The starting design is an antibody Fv set against a helical stretch and the adjoining loop of an HTH luxR-type domain-containing protein from Hyphomicrobiales.

Target: MDATELTALTLFANGRSADEIAQTLSLSKSMVQHHLRVATRKLGGRNRVHAVAIAVETGLIKPARGERA

Starting design: VH: QVQLQESGPELVKPGASVKISCKASGYSFTDQEFSWVKQSNGKSLEWIGIIFPDDDYANYNQKFKGKATLTVDQASSTAYMQLNSLTSEDSAVYYCVRNNKKDGGLLYWGQGTTLTVSS VL: DIVLTQSPSSIYASLGERVTLTCKASQDVSRFVNWFQQKPGKSPKTLIYRSSILADGVPSRFSGGGSGQDYSLTISSLEFEDIGIYYCLQYDDYPWTFGGGTRLEIK

Every structure and binding outcome here is a prediction, with no measurement behind it. Numbering runs sequentially along each chain. Binder residues carry the label VH or VL, and unlabelled residues belong to the target.

VL covers the loop and the start of the helix. VL F32 rests on L27 and S28, VL D93 on K29, and VL Y94 on S30. The backbone of VL Y91 hydrogen-bonds to S30, while VL D92 bonds to the backbone of K29 and S30 and forms a salt bridge with K29. Farther along, VH F52 lies against H34, VH Y57 against R37, and VH D55 pairs with R37 and R41. This design is our first reference, the best so far, on which mutations are made and judged.

Trial 1 combines VH K101→Y/VL F32→L/VL D92→K. The lysine grazes M31 and H34, the phenylalanine covers L27 and S28, and the aspartate holds K29 and S30. With these in place, predicted engagement is far worse than for the reference, and no reliable pose emerges. A lysine facing K29 may be repelled, but the three effects cannot be separated.

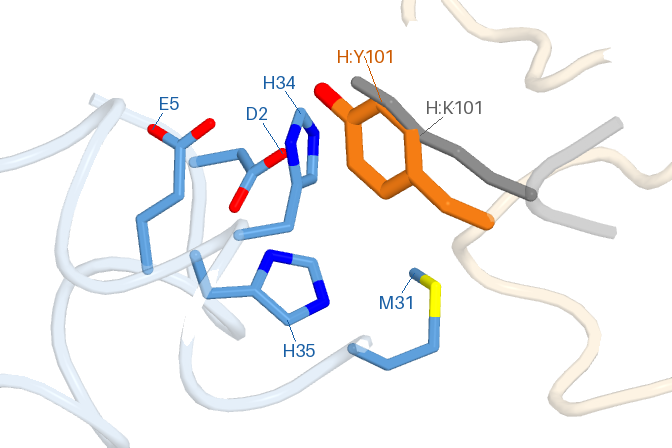
VH K101→Y, with the old side chain gray, the new one orange, and target residues including M31, H34 and H35 blue. These views use one predicted model apiece and draw its polar contacts as dashes; the discussion ignores those that don't recur across predictions.

Trial 2 makes VL W96→F in CDR-L3, where the tryptophan only brushes S30. The variant is predicted to rank above the reference as a binder. The phenylalanine settles against S30, suggesting that the smaller ring fits this space better. The mutation is carried forward.

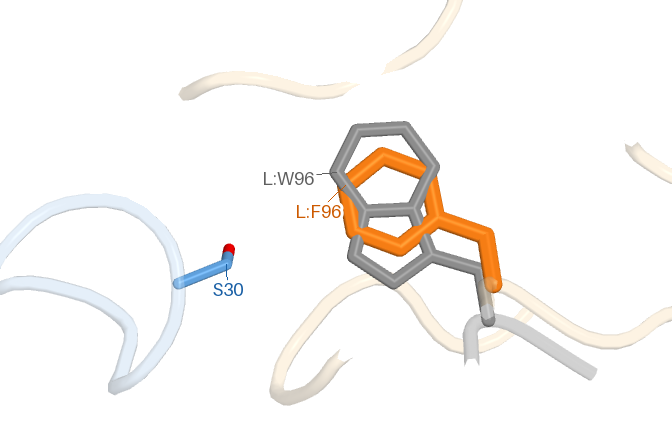
VL W96→F beside target S30.

Trial 3 makes VH Y57→R, replacing the ring that lies on R37. In the calculation, this appears to compromise binding severely. The arginine still touches R37, so two positive charges now sit close together and probably repel. VH F52 gains contact with M31, while VH D55 loses its packing against R41.

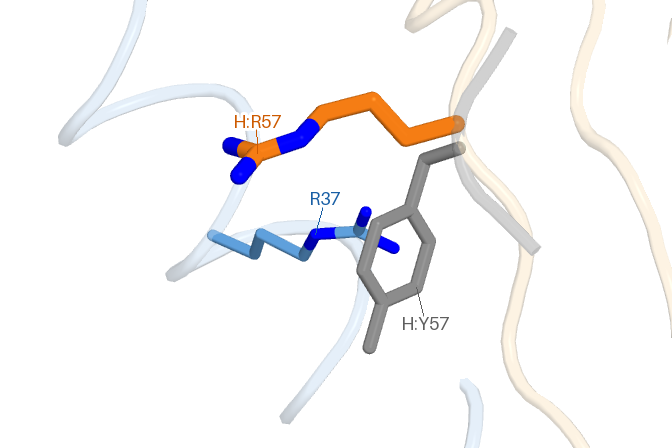
VH Y57→R beside target R37.

Trial 4 makes VH E33→Q at a CDR-H1 position with no lasting target contact. In this variant, the modelled hold on the target is stronger. The glutamine only skims M31, which explains little, though shedding a charge near a nonpolar side chain may help. This design becomes the reference.

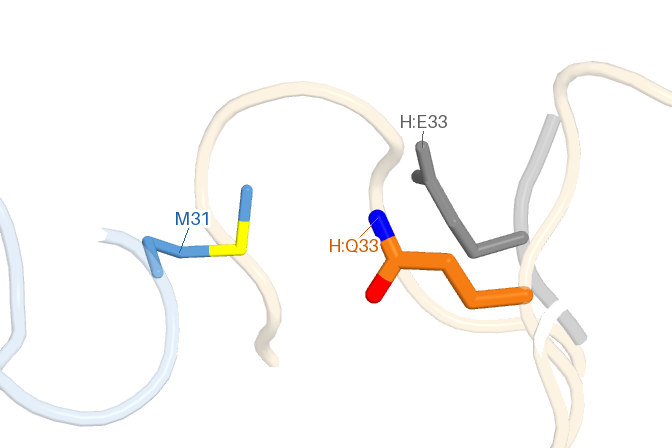
VH E33→Q beside target M31.

Trial 5 combines VH G104→I/VL F32→D/VL D93→F. The glycine grazes M31, the phenylalanine covers L27 and S28, and the aspartate leans on K29. The target is predicted to be engaged far less well than by the reference. With no dependable pose, we can only suspect that trading a packing ring for a charge contributes.

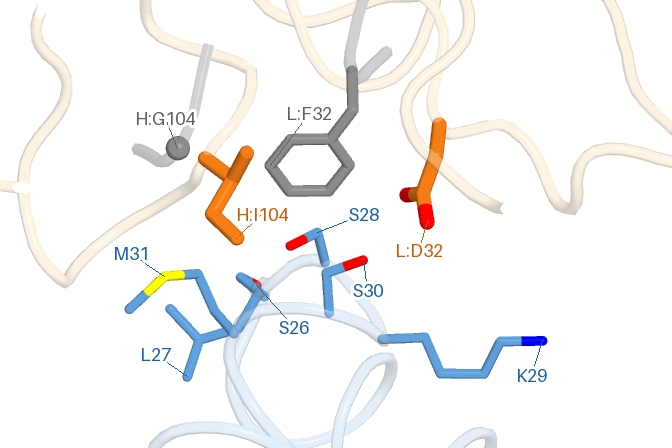
VL F32→D/VH G104→I with target residues S26 through M31.

Trial 6 makes VH D54→I, removing an aspartate that forms a salt bridge with R41 in the current reference. The variant is expected to rank about level with the reference, which stays as it is. Isoleucine makes only glancing contact with V38 and R41. The bridge seems dispensable, perhaps because VH D55 also pairs with R41.

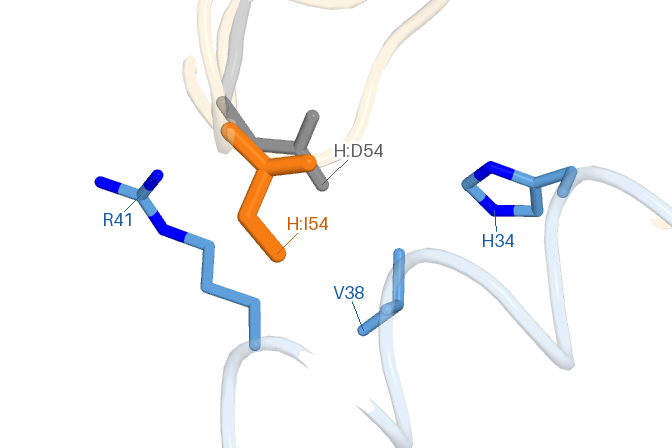
VH D54→I with target H34, V38 and R41.

Trial 7 combines VH D103→V/VL F32→Y/VL Y91→F. The aspartate brushes S28 and M31, the phenylalanine sits on the loop, and the tyrosine's backbone bonds to S30. Computed binding suffers greatly. The valine has no steady contact, VL Y32 adds hydrogen bonds to the backbone of L27 and S28, and VL F91 keeps its bond. These contacts do not account for the loss.

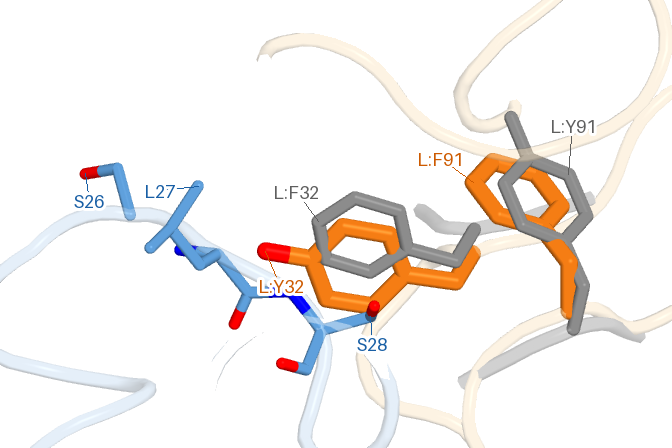
VL F32→Y/VL Y91→F with target S26, L27 and S28.

Trial 8 changes CDR-H2 with VH F52→Y/VH D54→S/VH D55→P. The ring lies on H34, both aspartates pair with R41, and VH D55 also pairs with R37. The variant's predicted hold is weaker. VH Y52 stays on H34, the serine loses contact, and the proline meets V38. New hydrogen bonds join the VH D56 backbone to R41 and VH Y57 to H34, but they probably do not repay the lost salt bridges.

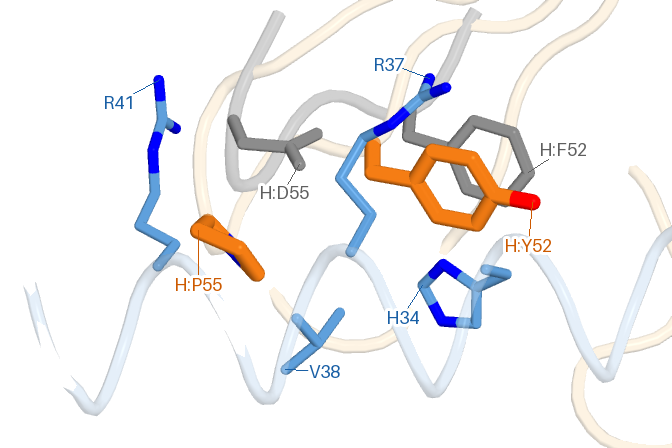
VH D55→P/VH F52→Y with target H34, R37, V38 and R41.

Trial 9 makes VL F32→Y alone, adding a hydroxyl to the ring on L27 and S28. With it in place, modelled engagement is worse than for the reference. The tyrosine keeps the packing and hydrogen-bonds to the backbone of S26, L27 and S28. Polar groups must give up water to form such bonds, and here that cost may exceed the return.

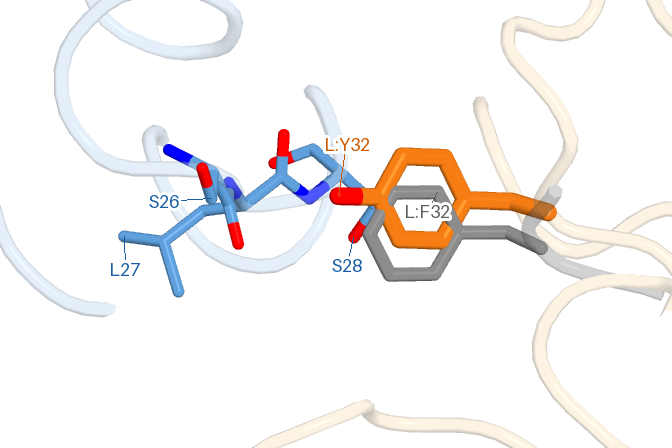
VL F32→Y with target S26, L27 and S28.

Trial 10 makes VL Y91→F alone, at the residue whose backbone bonds to S30. The prediction places this binder far below the reference. The backbone bond survives, and the lost bridge from VH D54 to R41 looked dispensable in trial 6, so the contacts leave the result unexplained. The hydroxyl might support the binder's own loops.

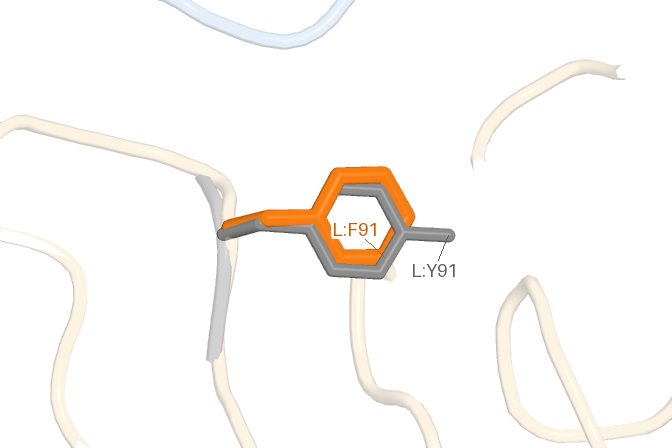
VL Y91→F, with no target residue near enough to draw.

Trial 11 makes VH F52→I, exchanging the ring on H34 for a branched aliphatic chain. This appears to cut predicted binding sharply, and the binder can no longer be placed with confidence. A flat aromatic face probably suits the histidine in a way that hydrophobicity alone cannot.

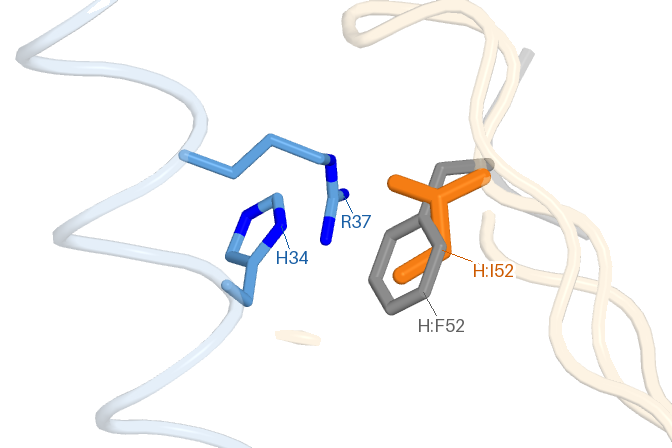
VH F52→I with target H34 and R37, the variant laid onto the earlier design's pose.

Trial 12 makes VL F96→L, replacing the ring that rests on S30. The computed hold on the target is much weaker. Leucine makes no lasting contact, presumably because it lacks the reach and flat shape of phenylalanine.

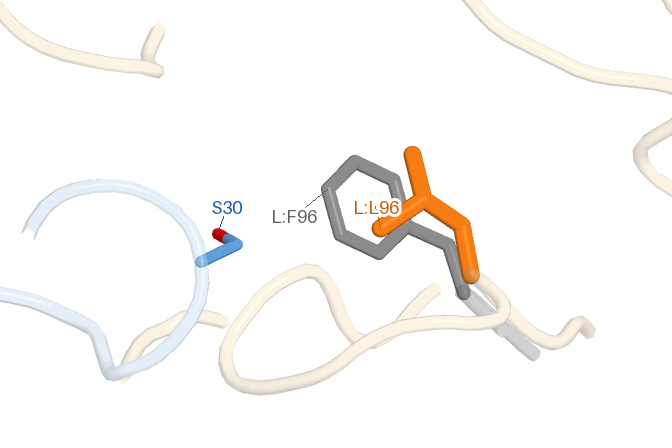
VL F96→L with target S30.

Trial 13 makes VL F96→N, putting a small polar group at the same S30 contact. Engagement is predicted to be far worse than for the reference. The asparagine has no steady contact, VL Y91 loses its bond to S30, and VH D54 trades R41 for a hydrogen bond to H34. Taken together, the variants at VL position 96 suggest a need for an aromatic ring of modest size.

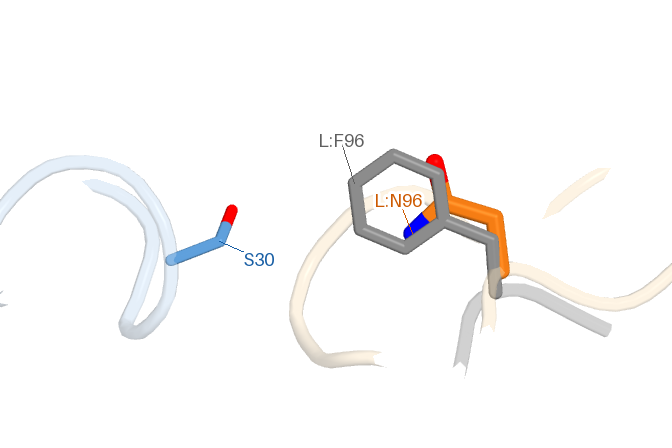
VL F96→N with target S30.

Trial 14 makes VL D92→T, where the aspartate pairs with K29 and bonds to the backbone of K29 and S30. The variant is expected to rank below the reference. Threonine keeps only the backbone-to-backbone bond with K29. VL D93 takes over the salt bridge, VL Y91 releases S30, and VH D54 moves from R41 to H34. The aspartate therefore seems to organize a hydrogen-bond network as well as supplying charge.

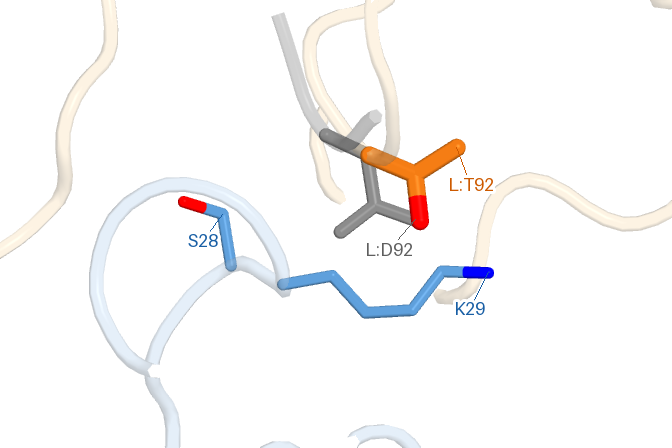
VL D92→T with target S28 and K29.

Trial 15 makes VH D55→S, at the carboxylate shared by R37 and R41. In the model, this appears to reduce binding. Serine offers just a backbone hydrogen bond to R41, likely a poor substitute for a negative charge between two arginines.

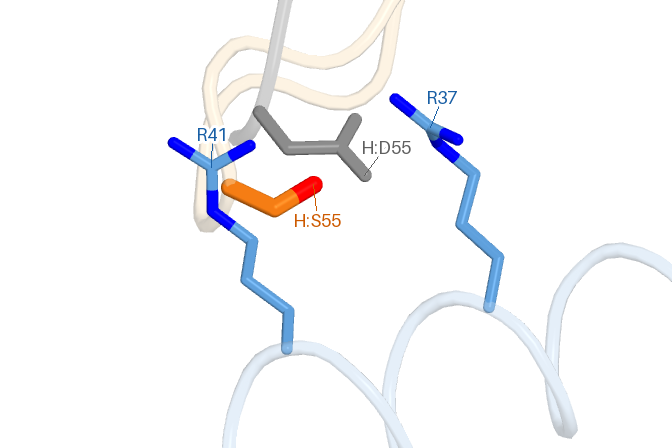
VH D55→S with target R37 and R41.

Trial 16 combines VH Y57→T/VH D103→M/VL D93→F. The tyrosine lies on R37, VH D103 grazes S28 and M31, and VL D93 leans on K29. The predicted hold is far weaker. The pose shifts, leaving the threonine skimming H34, R37 and R41, the methionine without steady contact, and the phenylalanine on K29. Other contacts form at K29 and M31, but VH D54 loses its bridge to R41 and VH D55 its bridge to R37. A loosened CDR-H2 is a plausible cause, though no single mutation can be blamed.

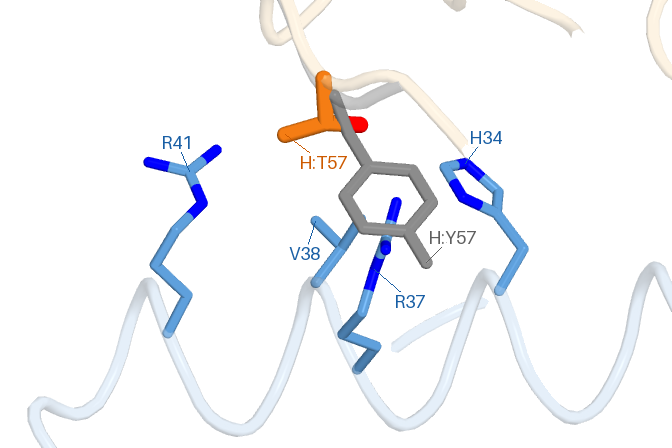
VH Y57→T with target H34, R37, V38 and R41, the old binder laid onto the new pose.

Trial 17 makes VL Y94→D, replacing another ring that rests on S30. With it in place, computed engagement is far worse than for the reference. The aspartate hardly reaches S30, and backbone bonds from VL Y91 to S30 and VL D92 to K29 disappear. VH D54 turns from R41 to H34, and VH gains contacts at S28 and M31. The ring probably helps seat CDR-L3 as a whole.

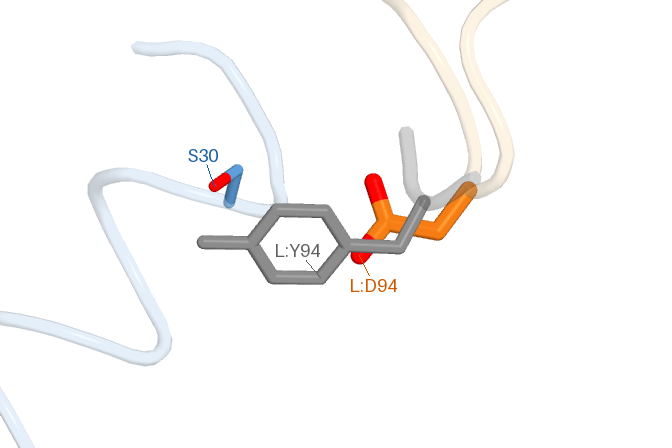
VL Y94→D with target S30.

Trial 18 combines VH P53→T/VH G105→A/VH L107→E, at positions with no steady target contact. The variant is predicted to rank above the reference and replaces it. The new residues make no steady contact either, and VH D54 loses its bridge to R41, so the contacts do not explain the gain. Altered loop shape or flexibility is possible, and the credit belongs to the set.

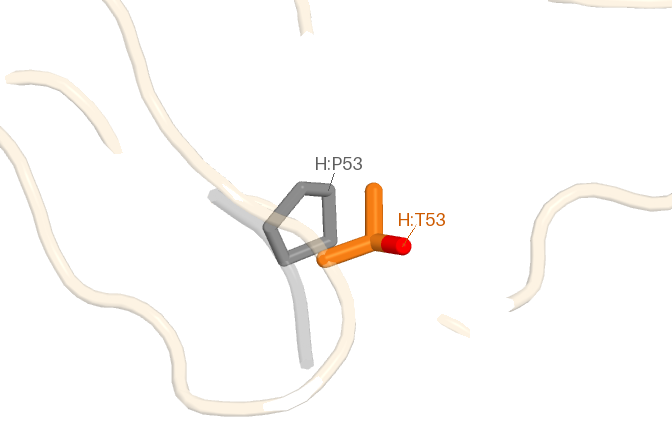
VH P53→T, with no target residue near enough to draw.

The best design overall is that of trial 18, carrying VH E33→Q/VH P53→T/VH G105→A/VH L107→E/VL W96→F. It is predicted to bind far better than the start, and its interface is modelled with confidence.

Final design: VH: QVQLQESGPELVKPGASVKISCKASGYSFTDQQFSWVKQSNGKSLEWIGIIFTDDDYANYNQKFKGKATLTVDQASSTAYMQLNSLTSEDSAVYYCVRNNKKDGALEYWGQGTTLTVSS VL: DIVLTQSPSSIYASLGERVTLTCKASQDVSRFVNWFQQKPGKSPKTLIYRSSILADGVPSRFSGGGSGQDYSLTISSLEFEDIGIYYCLQYDDYPFTFGGGTRLEIK

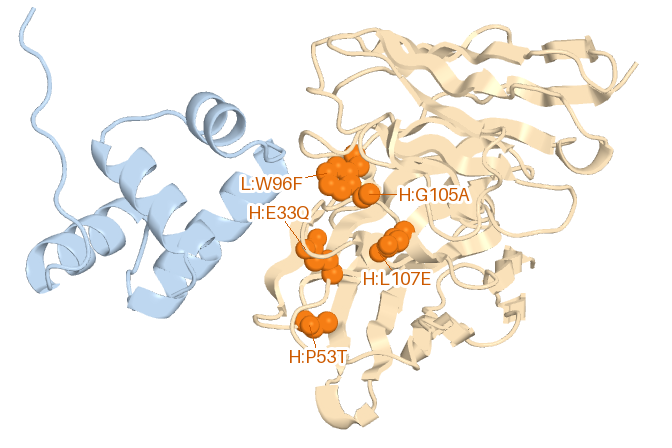
The whole final complex, with the target pale blue, the binder pale orange, and side chains that differ from the start as orange spheres.

For this target, the predictions favor aromatic packing combined with precisely placed acids. Along the helix, they favor an aromatic ring at VH 52 against H34, tyrosine at VH 57 against R37, and aspartate at VH 55 for R37 and R41, while the acid at VH 54 is optional. Around K29 and S30, they favor aspartate at VL 92, tyrosines at VL 91 and VL 94, and phenylalanine at VL 96, with another phenylalanine at VL 32 covering the loop. Outside these main contacts, they prefer neutral glutamine at VH 33 and the combination of VH T53, VH A105 and VH E107.

They argue against placing a positive charge beside R37, neutralizing VH D55 or VL D92, and replacing the packing rings with nonaromatic side chains. Even a swap between phenylalanine and tyrosine can lower predicted binding, whether it preserves the hydrogen bonds to the target or adds new ones.